Client: The target is a bacterial 2-dehydro-3-deoxy-6-phosphogalactonate aldolase, with this sequence: MTREIIAILRGLTTAEAEPVADALINAGITKIEVPLNSPDPFETIRRMIVHAGNRALIGAGTVLDPVQVGQLREIGAGMVVSPDCNPRVIAATKAAGMLSYPGVMTATEAFTALRNGADGLKFFPAFKLGLDGLSALKAVLPPEAATYAVGGVGPAEFGAWLKAGITGFGIGSALFKPGMSVPEIADRAAEMVAAWDAATG

The starting nanobody is: EVQLLESGGGLVQPGGSLRLSCAASGRTLSDSFMAWFRQAPGKERELVSEITSDGSLYYADSVKGRFTISRDNSKNTLYLQMNSLKPEDTAVYYCNARIIERGGLYQYWGQGTLVTVSS

Consultant: All structures and binding effects discussed here are computed predictions, not experimental measurements.

Client: Numbering each chain sequentially, what does Q107N in the binder's CDR3 do?

Consultant: It is predicted to be neutral. Q107 hydrogen-bonds to the backbone of target G76, while the shorter asparagine only grazes that loop. Binder E50 also loses its salt bridge to target R73, so neither link seems indispensable here. The starting design remains the running best.

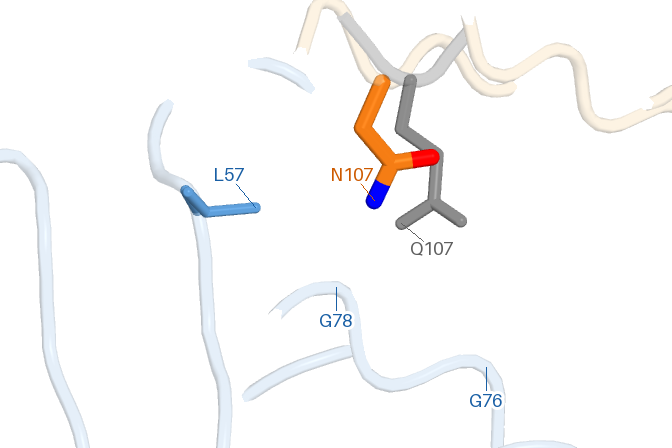
Q107N beside target L57, G76 and G78, with the old side chain gray, the new one orange and target residues blue. Each close-up shows one of several predicted models, with close polar atoms joined by dashes; the discussion ignores those that don't recur across predictions.

Client: And L105V, in the same loop?

Consultant: The candidate ranks about level and is not kept. Leucine lies against target L57, M98 and L99, whereas valine reaches only L99. This hydrophobic patch apparently tolerates a smaller side chain.

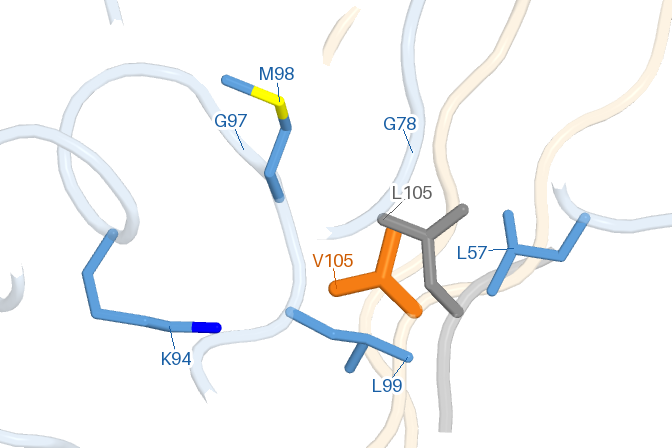
L105V with target L57, M98 and L99.

Client: What about Q107H?

Consultant: The modelled interface deteriorates, and glutamine stays. Glutamine bonds to the target's G76 backbone, but the histidine variant cannot be placed reliably. Since asparagine gives up that bond harmlessly, the trouble may be the bulkier, stiffer ring.

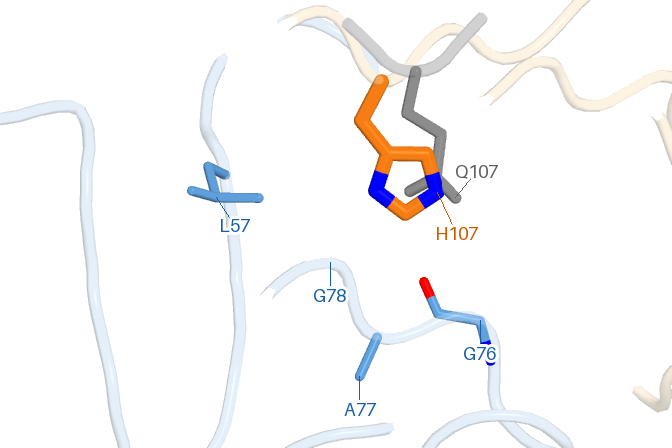
Q107H near target L57, G76, A77 and G78.

Client: How does F33T in CDR1 fare?

Consultant: It is predicted to be strongly deleterious and is dropped. The phenylalanine covers target A95, A96 and G97, at the end of a helix; with threonine, no dependable binding arrangement emerges. Such small residues leave a surface that a broad ring probably covers better than a short, polar side chain.

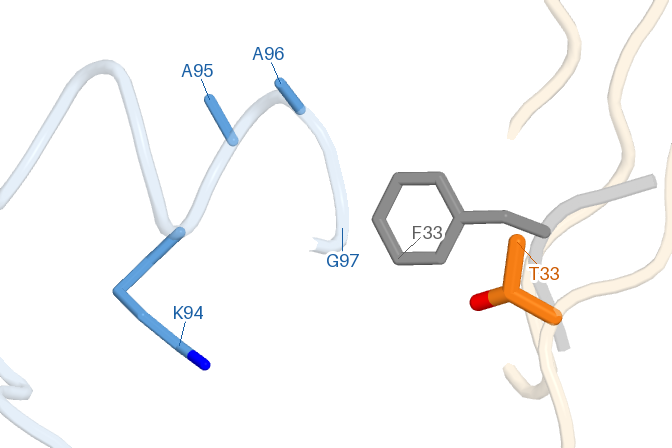
F33T beside target A95, A96 and G97.

Client: What happens with L105F?

Consultant: The ranking hardly moves, so leucine stays. The ring keeps contact with target L57 and L99 and trades M98 for G78. Taken with valine, this suggests that the exact hydrophobic shape matters little.

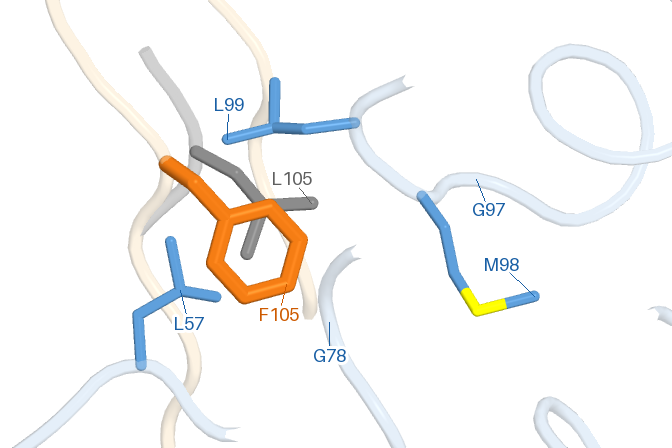
L105F among target L57, G78, M98 and L99.

Client: And G103N, also in CDR3?

Consultant: That substitution is predicted to be neutral and is set aside. Glycine skims target L99, Y101 and D119. Asparagine comes near several charged target residues, including E4, K31, D119 and E144, without engaging any firmly.

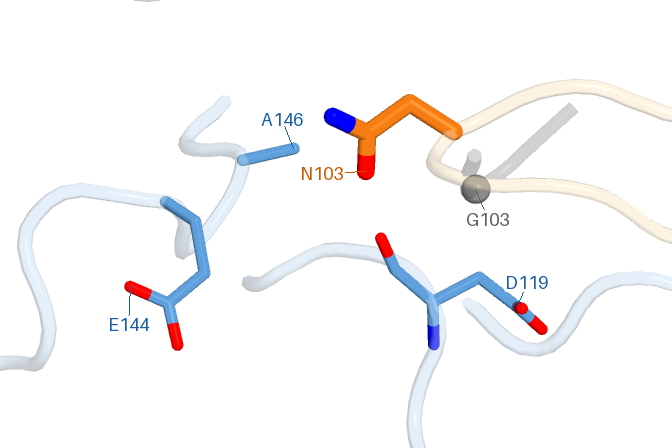
G103N near target D119, E144 and A146.

Client: What about its neighbour, with G104E?

Consultant: The modelled interface improves greatly, making this the running best. Glycine only brushes target L99. Glutamate sits near target E4, a like charge, and binder L105 loses contact with target M98. These contacts do not explain the gain. Replacing a flexible glycine might steady the loop, but that is conjecture.

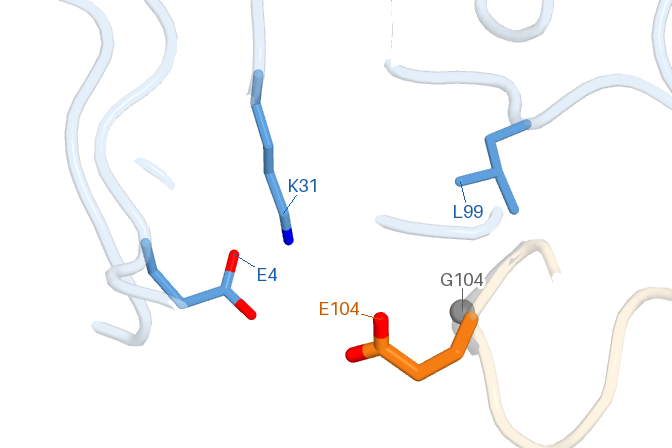
G104E with target E4, K31 and L99.

Client: On that background, what do T52S and D54G in CDR2 do together with G103R and L105F?

Consultant: The candidate ranks higher and becomes the running best, with all four carried forward. Where glycine made only glancing contact, R103 forms a salt bridge with target E4, hydrogen-bonds to Y148 and rests against D119 and A146. F105 touches target L57 and G78 but gives up L99. Binder S52 loses threonine's faint touch on target A95, and position 54 makes no lasting contact either way.

Elsewhere in the binder, Q107 gains hydrogen bonds to target N54 and G76, E104's like-charge contact disappears, and framework F37 and R45 leave target G76 and V50. A long, positive side chain suits the acidic patch, so arginine is a plausible contributor, but no candidate isolates it.

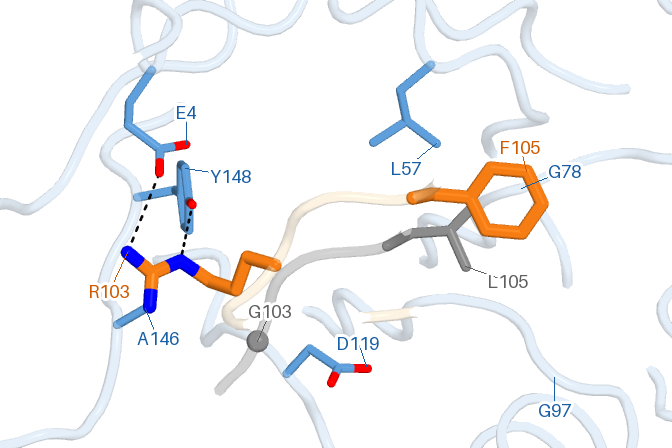
G103R and L105F with target E4, L57, G78, D119, A146 and Y148.

Client: How about F33Y, R98V, R103Y and Y108R?

Consultant: This set ranks far lower and is discarded. The variant has no trustworthy placement on the target. It alters the ring over target A95 to G97 and removes both the arginine bonded to the A96 backbone and the one paired with E4. Binder Y108 has only a light touch on target N54 to lose. The blame cannot be apportioned.

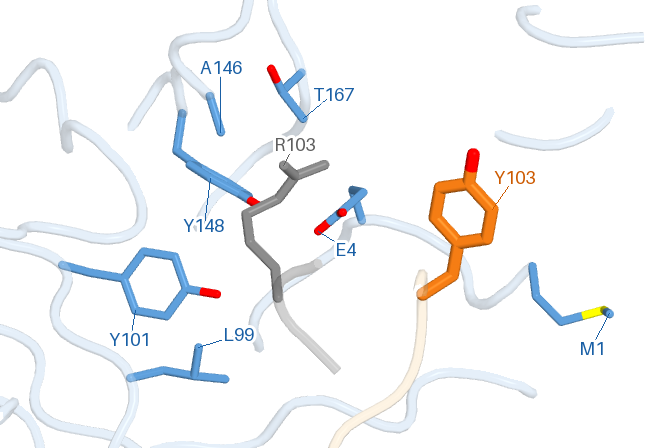
R103Y, laid onto the earlier design's pose, near target E4, A146 and Y148.

Client: And F33E, Y58Q, I100G and Y108M?

Consultant: Together they are predicted to be deleterious, so none is kept. E33 forms a salt bridge with target R73 and still touches A96, but leaves A95 and G97. Q58 loses tyrosine's hydrogen bond to target E74. G100 gains a backbone hydrogen bond to target K94 but surrenders isoleucine's packing against G97, M98 and L99, and M108 has no stable partner.

Binder S52 and S53 pick up target A95, while R98 loses its bond to A96. The new contacts may not repay the lost nonpolar coverage.

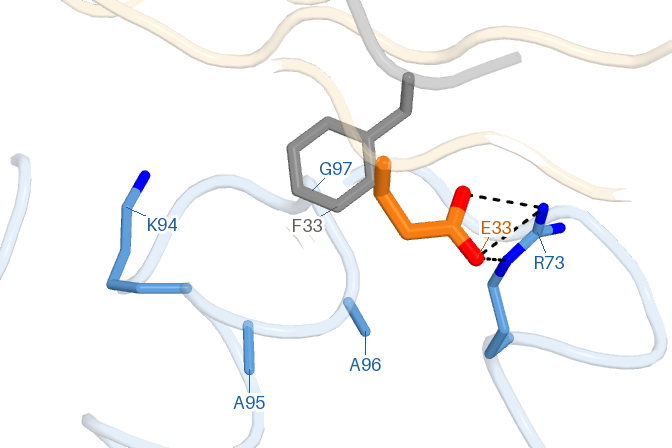
F33E with target R73, A95, A96 and G97.

Client: What comes of T28S, F33Y, R103N and F105Y?

Consultant: The modelled interface deteriorates sharply, and the running best stands. No credible complex is predicted. Binder T28 in CDR1 has no steady contact to lose, but asparagine lacks the charge to pair with target E4, and the tyrosines add hydroxyls to rings that lie against target A95 to G97 and against L57 and G78. Any of these could contribute.

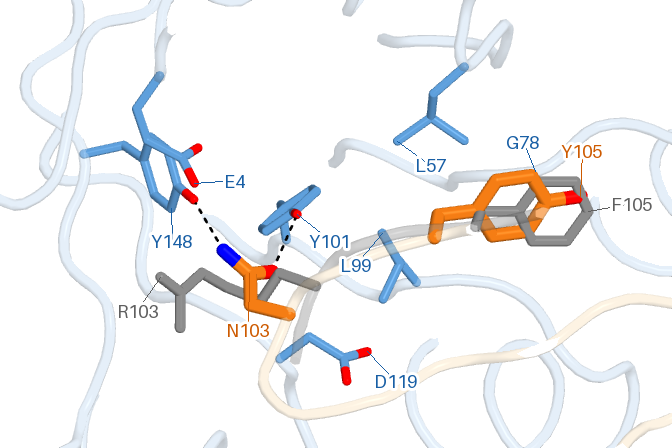
R103N and F105Y near target E4, L57, G78, D119 and Y148.

Client: What does Y58N in CDR2 do alone?

Consultant: It is predicted to be neutral, and tyrosine stays. The hydrogen bond to target E74 gives way to a faint contact with R73, against which binder E50 now also packs. That hydrogen bond appears dispensable.

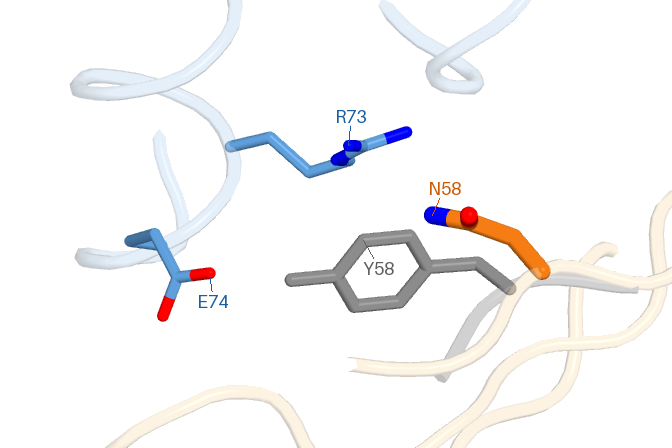
Y58N beside target R73 and E74.

Client: And F33Y, E50Q, N96Y and F105W?

Consultant: The candidate ranks much lower and is not adopted. The nanobody sits differently on the target. Y33 leaves target A95 to G97 and merely grazes G53, while uncharged Q50 loses the R73 salt bridge and skims I49 and V50. Y96 in CDR3 meets target N54, where asparagine had no steady partner, and W105 shifts from L57 and G78 to A56 and L57. F33Y recurs in sets that fare very poorly, which makes it suspect, though it never appears alone.

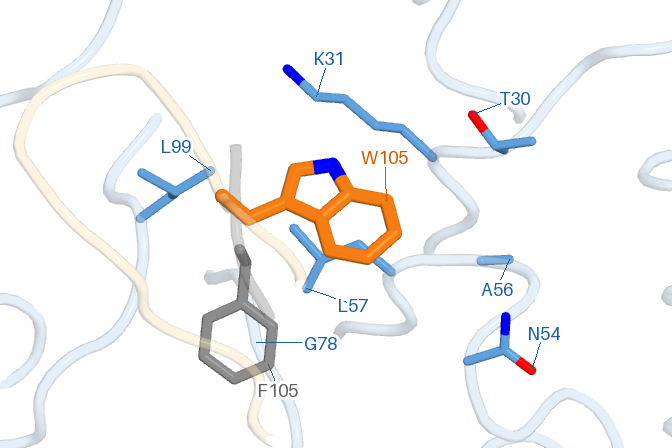
F105W with target A56, L57 and G78.

Client: What about Y108V by itself, late in CDR3?

Consultant: A strongly deleterious effect is predicted, so tyrosine stays. Both side chains only brush target N54, but other contacts change. Binder Q107 loses its bonds to target N54 and G76, and R103 its bond to Y148. New contacts from binder F37, F105 and W109 apparently fail to compensate. Tyrosine may help hold CDR3 in shape.

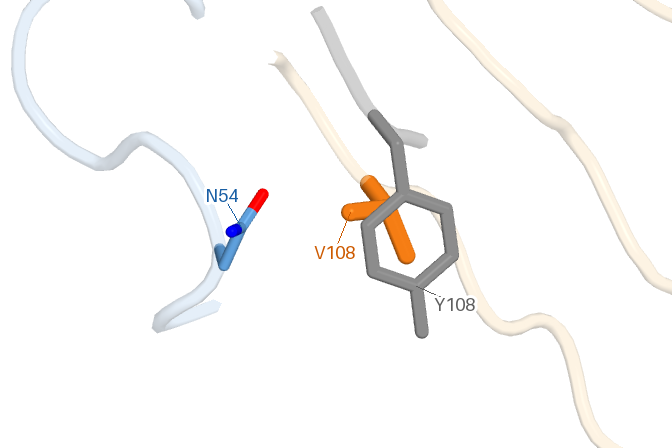
Y108V beside target N54.

Client: And Y108Q?

Consultant: It ranks lower and is not kept. Glutamine grazes target N54 just as tyrosine does, so the contacts offer no explanation. A supporting role for the ring would fit both this result and valine's.

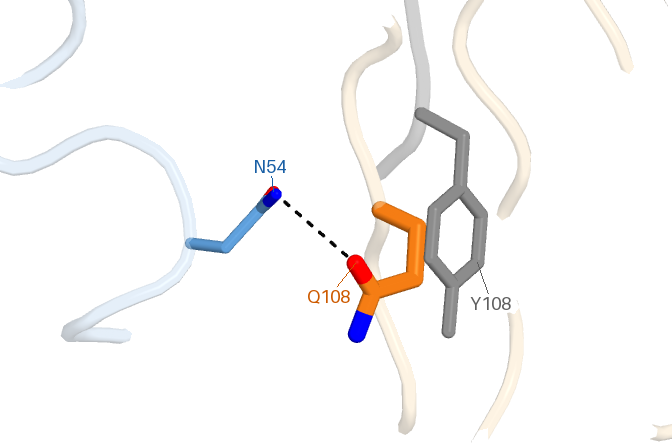
Y108Q beside target N54.

Client: Which design is best overall?

Consultant: The one carrying T52S, D54G, G103R, G104E and L105F. It ranks far higher than the start, with moderate confidence in its modelled interface. Its sequence is: EVQLLESGGGLVQPGGSLRLSCAASGRTLSDSFMAWFRQAPGKERELVSEISSGGSLYYADSVKGRFTISRDNSKNTLYLQMNSLKPEDTAVYYCNARIIERREFYQYWGQGTLVTVSS

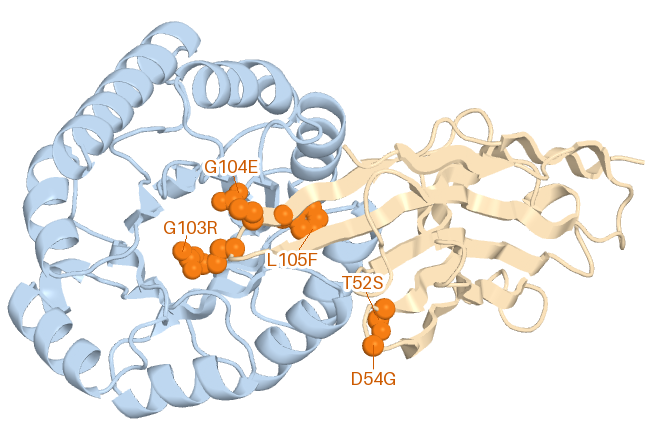
The whole final complex, target pale blue and binder pale orange, with side chains that differ from the start as orange spheres.

Client: What does this target want from a binder?

Consultant: The predictions favor nonpolar coverage of the target's A95 to L99 stretch, supplied by binder F33 and I100, and a hydrophobic residue at binder 105 against target L57, where size seems flexible.

Around these, they favor glutamate at binder 104, which hydrogen-bonds to target T2 in the final model, and probably arginine at 103, facing target E4 and Y148. Binder R98 and Q107 bond to the target backbone at A96 and G76, while E50 and L47 meet target R73 and E74. The Q107 and E50 links, like Y58's, seem less critical.

The predictions argue against threonine at binder 33 and, less certainly, tyrosine or glutamate there. They also disfavor histidine at 107 and replacing Y108 with valine or glutamine, even though that tyrosine makes little contact with the target.